# Side-chain substitutions in a minibinder against ammonia monooxygenase

An exposed β-strand poses a double chemical problem. Its backbone offers hydrogen bonds to a properly aligned partner strand, but that partner must also accommodate the surrounding mixture of aromatic, aliphatic and charged side chains. Here the site belongs to a bacterial ammonia monooxygenase, possibly just one domain of it, and the partner is a 64-residue minibinder.

Target sequence: MTRLLSAVLADYGPGMVAFWCPGCQSNHPIRVGPEGHGASWGYNGNPDKPTFTPSVLIRTGHHIPSQAGKRCWCDANRERVEQGKEPHHFTCDVCHSFVTDGRIQFLSDCTHALAGQTVDLPEWPK

Starting binder: EKRYYYKLAEHVFIEYWQEEGTNIWVVVLFYVNKKGELELEIFTFRQEGKRFILIQYKHIMART

Co-folded model of the target and the binder:
Amino acid sequence: MTRLLSAVLADYGPGMVAFWCPGCQSNHPIRVGPEGHGASWGYNGNPDKPTFTPSVLIRTGHHIPSQAGKRCWCDANRERVEQGKEPHHFTCDVCHSFVTDGRIQFLSDCTHALAGQTVDLPEWPK
Amino acid sequence: EKRYYYKLAEHVFIEYWQEEGTNIWVVVLFYVNKKGELELEIFTFRQEGKRFILIQYKHIMART
Repeated sequence: MTRLLSAVLADYGPGMVAFWCPGCQSNHPIRVGPEGHGASWGYNGNPDKPTFTPSVLIRTGHHIPSQAGKRCWCDANRERVEQGKEPHHFTCDVCHSFVTDGRIQFLSDCTHALAGQTVDLPEWPK
Repeated sequence: EKRYYYKLAEHVFIEYWQEEGTNIWVVVLFYVNKKGELELEIFTFRQEGKRFILIQYKHIMART
């Protein structure tokens, strides 16, 4: 069960929080502390209007450099469609953003439909 | 849900748990790279009996 710190930010365990990314349609965990137990993003401490520094860059599948050229979700989904099956809902993605005062600014290198846009962080889905 | 947390090395940590009410397990490896930047590697598994099938891997990075 997701424990919310606010409408837009969830408790993600010791030293971690998460926001819901409307571009990726998934959570994005962010390590915010405690200090002295490894590095963390800077966090303004405001769960209603969070700011994280620096940017948040997420890569999945073949966009991860060590996985380039290896079997990825694109391959698995293609094979499933060839077999008459539904593709998996996981895809190979890039999501690069700045989160400032409860708004998320997507950079143009995102692979989803909100690339280049700035929107309010959404409420966590039920 | 119960969470398990371990220090694997001086700057390398792991935390994992089973998502409540599911056969999904999440493993988070977090560390600082050679440039001093925080990296998270998140592995999502579906448990099928004695086997754990990796169904997603994401790399989350702090970048300026």

The binder's fifth strand pairs with target Ser55, Leu57 and Arg59, while its other strands reach toward target Pro29, Arg31, His37 and Trp41. All structures and outcomes here are predictions from a structural model, plausible but untested by experiment. Each round modifies the working design, the best variant so far, and is compared with it.

## Round 1: Glutamate in place of Phe30

Binder Phe30, on the third strand, rests against target Arg31. With glutamate here, the modelled interface improves, and the substitution is kept. Glu30 still lies against Arg31, but adds a salt bridge to it and a hydrogen bond to target His37. A carboxylate probably suits these polar neighbours better than a phenyl ring does.

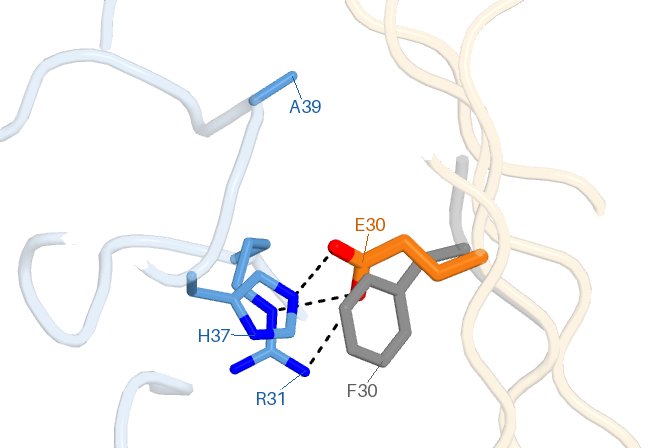
Glutamate (orange) in place of Phe30 (gray), with target Arg31, His37 and Ala39 in blue. These views use one predicted model apiece and draw its polar contacts as dashes; some don't hold up in repeat predictions, and the text doesn't count them.

## Round 2: Leucine in place of Glu15, tyrosine in place of Leu40

On the binder's second strand, Glu15 grazes target Pro14 and Arg31; on its fourth, Leu40 meets target Trp41. The pair comes out far behind in the prediction and is dropped. Leu15 only brushes target Met16, while Tyr40 contacts target Met16, Pro29, Arg31 and Trp41 and hydrogen-bonds to the Arg31 backbone. Extra contact does not guarantee a better fit: the ring's bulk or the lost charge could be responsible.

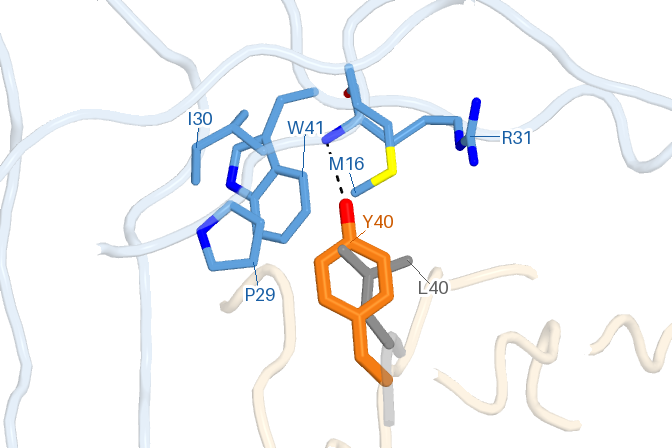
Tyrosine in place of Leu40, with target Met16, Pro29, Arg31 and Trp41.

## Round 3: Arginine in place of Tyr5

Tyr5, on the binder's first strand, has only glancing contact with target His37. Arginine comes out about level in the prediction, so the working design stands. It hydrogen-bonds to the His37 backbone but approaches the positive charge of target Arg31, and these effects may cancel.

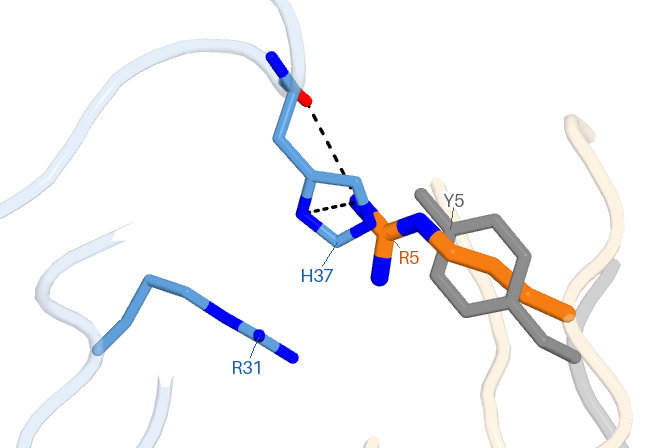
Arginine in place of Tyr5, with target Arg31 and His37.

## Round 4: Asparagine in place of Thr64

The binder's terminal residue, Thr64, leans on target Pro54. Asparagine leaves the prediction essentially unchanged and is not adopted. It merely skims target Pro54 and Ser55, suggesting that close packing here contributes little.

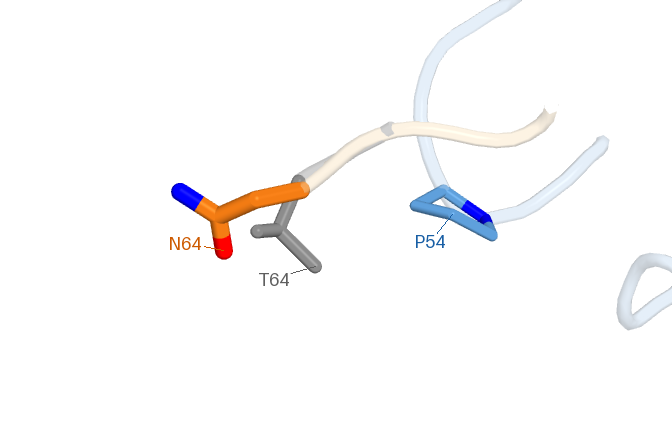
Asparagine in place of Thr64, beside target Pro54.

## Round 5: Aspartate in place of Leu38, phenylalanine in place of Leu54

Binder Leu38, on the fourth strand, nestles among target Arg31, Ala39, Ser40 and Trp41, while Leu54, on the fifth, hardly reaches target Phe90. The modelled interface deteriorates sharply, and both leucines stay. Asp38 retains only Ala39 and Ser40, and Phe54 finds no lasting partner. Losing hydrophobic cover over Trp41 is a plausible cause, although neither substitution is tested alone.

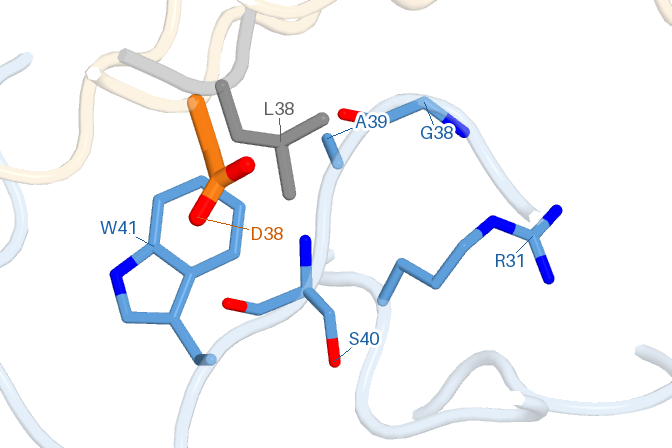
Aspartate in place of Leu38, with target Arg31, Ala39, Ser40 and Trp41.

## Round 6: Arginine in place of Tyr5, lysine in place of Arg63

Binder Tyr5 brushes target His37; binder Arg63, on the fifth strand, bonds through its backbone to target Ser55 and touches target Leu57. This variant comes out ahead in the prediction, and both substitutions enter the working design. Lys63 preserves those contacts, and Arg5 again sits near target Arg31. Since Arg5 alone is neutral, the gain appears to need Lys63, by itself or in combination. The contacts do not reveal why.

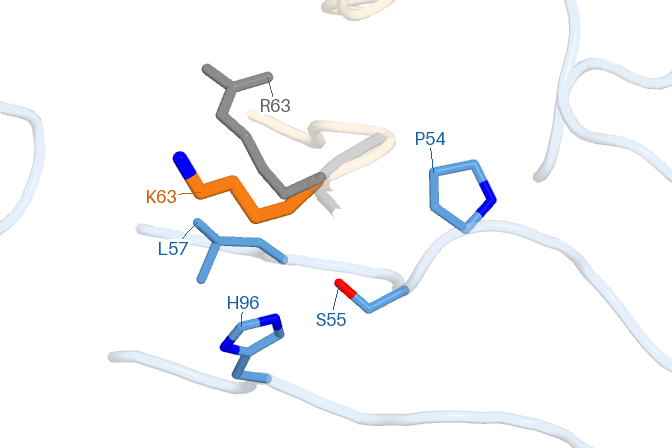
Lysine in place of Arg63, with target Pro54, Ser55, Leu57 and His96.

## Round 7: Phenylalanine in place of both His59 and Ala62

Along the binder's pairing strand, His59 shares a backbone hydrogen bond with target Arg59 and touches target Ile64, while Ala62 sits against target Trp41 and Pro54. The variant falls far behind in the prediction and is set aside. Phe59 keeps the histidine's contacts. Phe62 additionally reaches target Ser40, which binder Leu38 no longer touches. Crowding at position 62 may be the cause, though the pair cannot establish this.

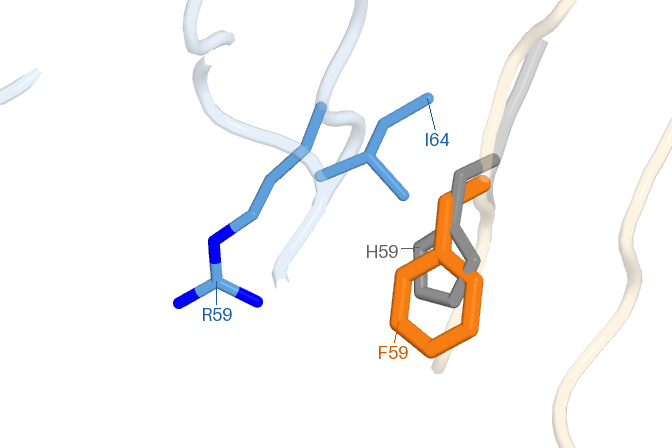
Phenylalanine in place of His59, with target Arg59 and Ile64.

## Round 8: Arginine in place of Lys58

Binder Lys58, also on the pairing strand, hydrogen-bonds to the backbone and side chain of target Asn27. Arginine improves the modelled interface and is carried forward. It retains those bonds and also lies against target Pro29 and Thr60. Its longer reach and flat guanidinium group probably let it donate hydrogen bonds and pack at once.

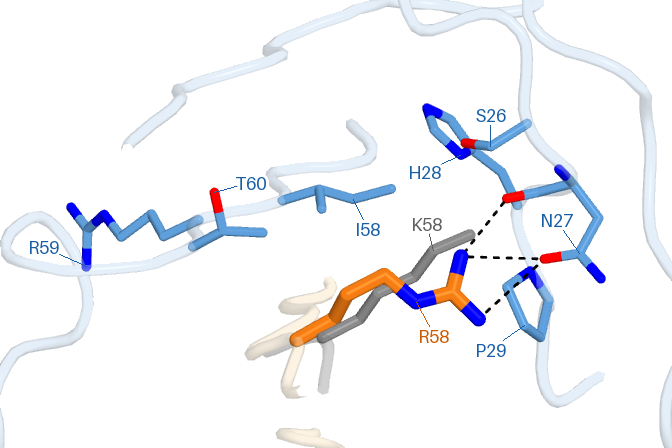
Arginine in place of Lys58, with target Asn27, His28, Pro29 and Thr60.

## Round 9: Glutamate in place of Thr64

Binder Thr64 still rests on target Pro54. With glutamate, the prediction holds about steady, and threonine remains. Glu64 touches the same proline, so this chain end seems tolerant of different polar side chains.

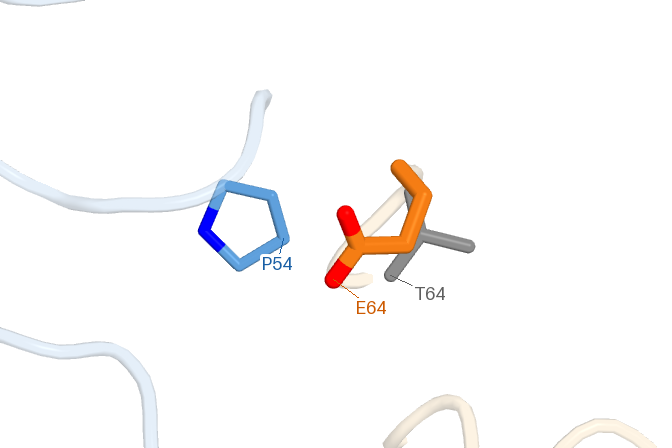
Glutamate in place of Thr64, beside target Pro54.

## Round 10: Phenylalanine in place of Glu15

In the current working design, Glu15 forms a salt bridge with target Arg31. Phenylalanine comes out behind in the prediction and is rejected. The ring meets target Glu35, but the salt bridge disappears, as does the hydrogen bond from binder Arg5 to target His37. The acid probably matters as a partner for Arg31, which would also fit round 2.

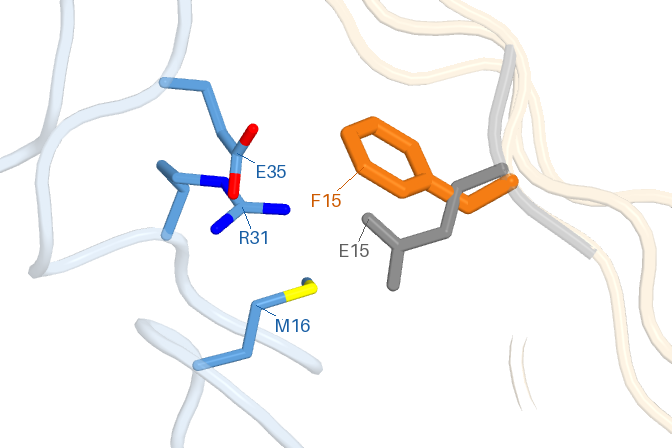
Phenylalanine in place of Glu15, with target Met16, Arg31 and Glu35.

## Round 11: Phenylalanine in place of Val32

Val32, on the binder's third strand, just reaches target Ala39. The modelled interface deteriorates with phenylalanine, so valine stays. The ring gains contact with target Gly38 and Ala39, which leaves the setback unexplained; it may simply fit this loop poorly.

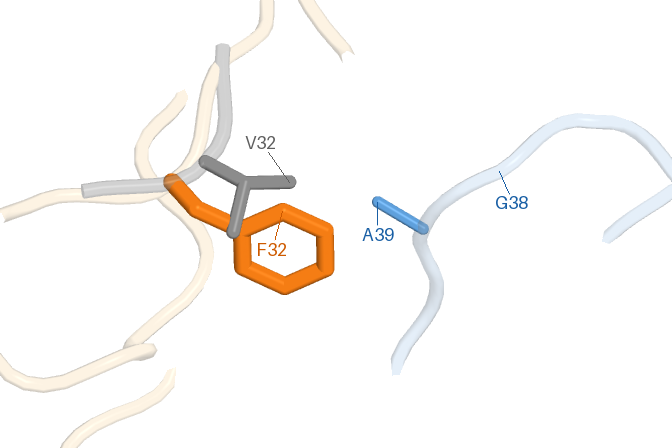
Phenylalanine in place of Val32, with target Gly38 and Ala39.

## Round 12: Isoleucine in place of Met61

Binder Met61 pairs backbone to backbone with target Leu57 and also packs against it. Isoleucine lands behind in the prediction and is not kept. Those contacts survive, but binder Tyr57 loses target Gln67, and binder Arg58 loses target Thr60. Branching close to the backbone may shift the strand enough to loosen packing farther along.

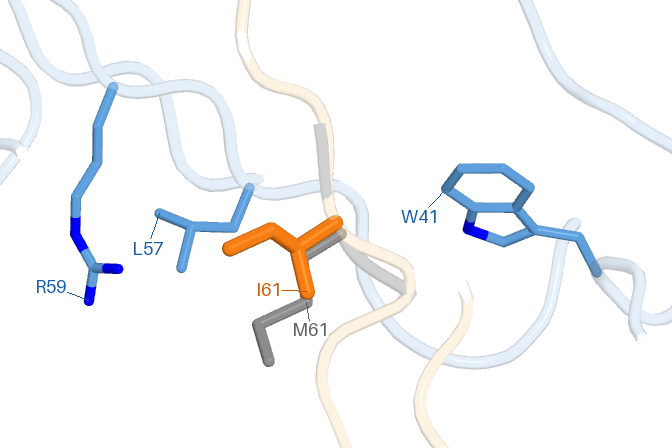
Isoleucine in place of Met61, with target Trp41, Leu57 and Arg59.

## Round 13: Histidine in place of Arg5, alanine in place of Val32

Binder Arg5, near target Arg31, touches and hydrogen-bonds to target His37, while binder Val32 grazes target Ala39. Together the substitutions come out behind in the prediction, and neither is retained. His5 touches His37 without the hydrogen bond, and Ala32 makes no persistent target contact. Either loss might outweigh the relief of charge repulsion.

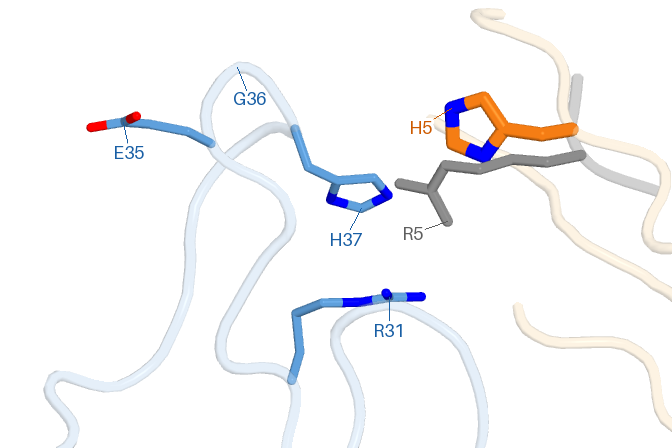
Histidine in place of Arg5, with target Arg31, Glu35 and His37.

## Round 14: Glutamate in place of His59

Binder His59 pairs with the backbone of target Arg59 and lies against target Ile64 and Pro65. The prediction is roughly a tie, so histidine stays. Glu59 keeps the backbone bond and Ile64 contact and forms a salt bridge with Arg59. That gain may be offset by losing Pro65 and the hydrogen bond between binder Arg5 and target His37.

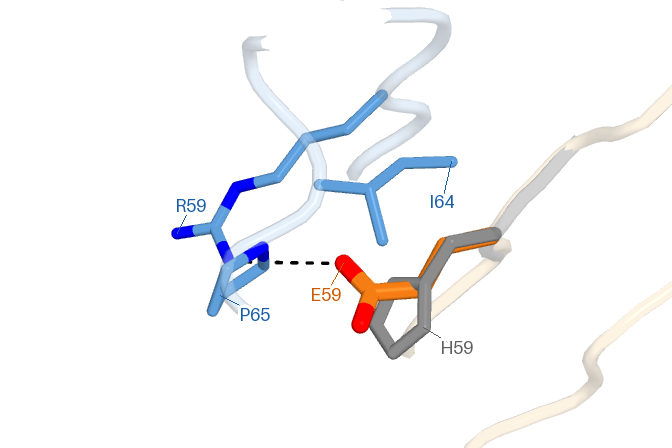
Glutamate in place of His59, with target Arg59, Ile64 and Pro65.

## Round 15: Glutamate in place of Arg58

Binder Arg58 hydrogen-bonds to target Asn27 and rests on target Pro29 and Thr60. With the charge reversed, the modelled interface deteriorates, and arginine remains. Glu58 only skirts target Ile58, Arg59, Thr60 and Ile64. A carboxylate cannot donate hydrogen bonds as arginine does, which likely contributes.

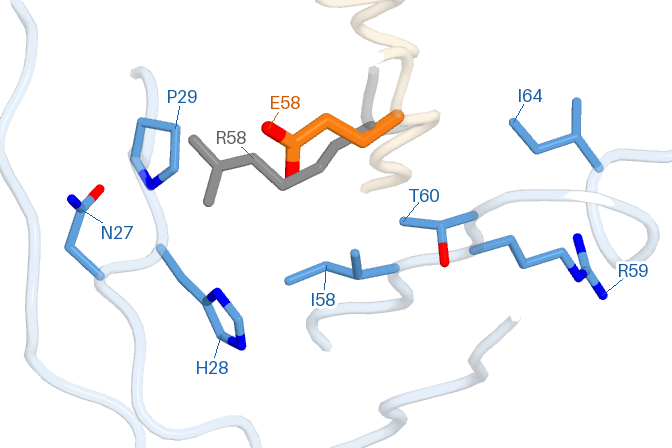
Glutamate in place of Arg58, with target Asn27, Pro29, Arg59 and Thr60.

## Round 16: Methionine in place of Ile55

Ile55, early in the binder's fifth strand, lightly touches target Phe90. Methionine makes no clear difference to the prediction and is passed over. Its contact with Phe90 is equally faint, suggesting a peripheral position.

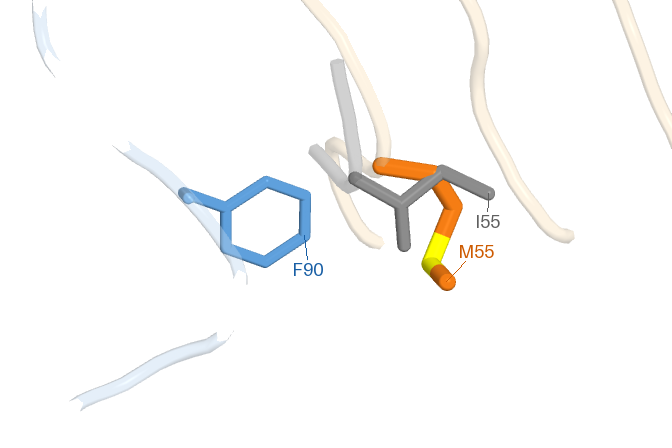
Methionine in place of Ile55, beside target Phe90.

## Round 17: Glutamine in place of Arg58, tyrosine in place of His59

Binder Arg58 engages target Asn27, Pro29 and Thr60, and binder His59 engages target Arg59, Ile64 and Pro65. The pair comes out behind in the prediction, leaving the working design intact. Gln58 hydrogen-bonds to target Asn27 and His28 but lacks arginine's packing. Tyr59 keeps Arg59 and Ile64 but loses Pro65. Reduced packing at position 58 would fit rounds 8 and 15, although tyrosine may share responsibility.

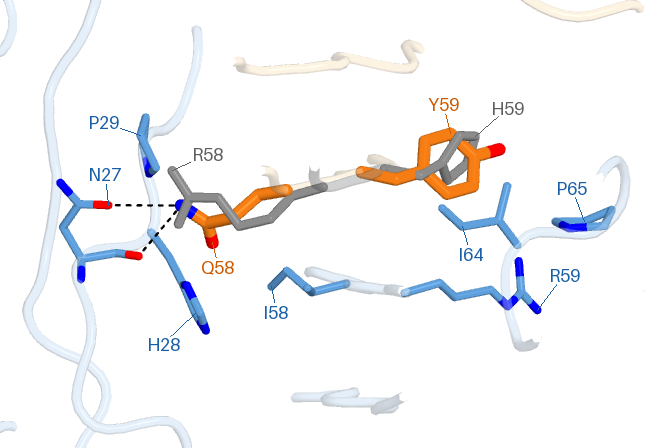
Glutamine in place of Arg58 and tyrosine in place of His59, with target Asn27, His28, Pro29, Arg59, Ile64 and Pro65.

## Round 18: Tyrosine in place of both Glu1 and Ala62

Binder Glu1 has no stable contact with the target, whereas binder Ala62 abuts target Trp41 and Pro54. The modelled interface deteriorates greatly, and both substitutions are discarded. Tyr1 likewise finds no partner. Tyr62 keeps alanine's neighbours, but among other shifts, binder Leu38 again loses target Ser40. The parallel with round 7 suggests that a ring crowds position 62, though neither round isolates it.

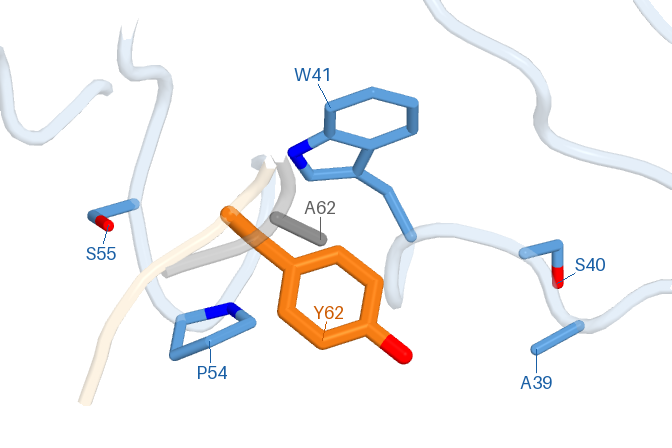
Tyrosine in place of Ala62, with target Ser40, Trp41 and Pro54.

## The resulting design

The best design overall is the one from round 8. It carries arginine in place of Tyr5, glutamate in place of Phe30, arginine in place of Lys58 and lysine in place of Arg63. It comes out far ahead of the start in the prediction, and its interface is modelled with confidence.

Final binder: EKRYRYKLAEHVFIEYWQEEGTNIWVVVLEYVNKKGELELEIFTFRQEGKRFILIQYRHIMAKT

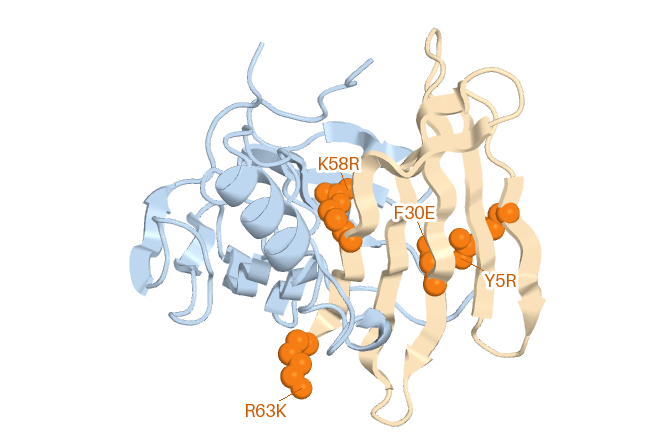
The whole final complex, with the target pale blue, the binder pale orange and side chains that differ from the start as orange spheres.

## What this target wants from a binder

The predictions favor a strand whose positions 59, 61 and 63 pair with the backbones of target Arg59, Leu57 and Ser55. Along it, they prefer arginine at 58 for combined hydrogen bonding and packing, methionine over isoleucine at 61, and lysine at 63, at least alongside binder Arg5. Binder Leu38, Leu40, Ile60 and the small Ala62 provide nonpolar cover for target Trp41. Near target Arg31, the predictions favor glutamates at binder positions 15 and 30.

The modelled outcomes argue against phenylalanine at binder positions 15 and 32 and glutamate at 58. With less certainty, because the evidence comes from paired substitutions, they also discourage aspartate at 38, tyrosine at 40 and aromatic rings at 62. Binder positions 55 and 64 tolerate the alternatives tried, and position 59 accepts glutamate, all without predicted gain.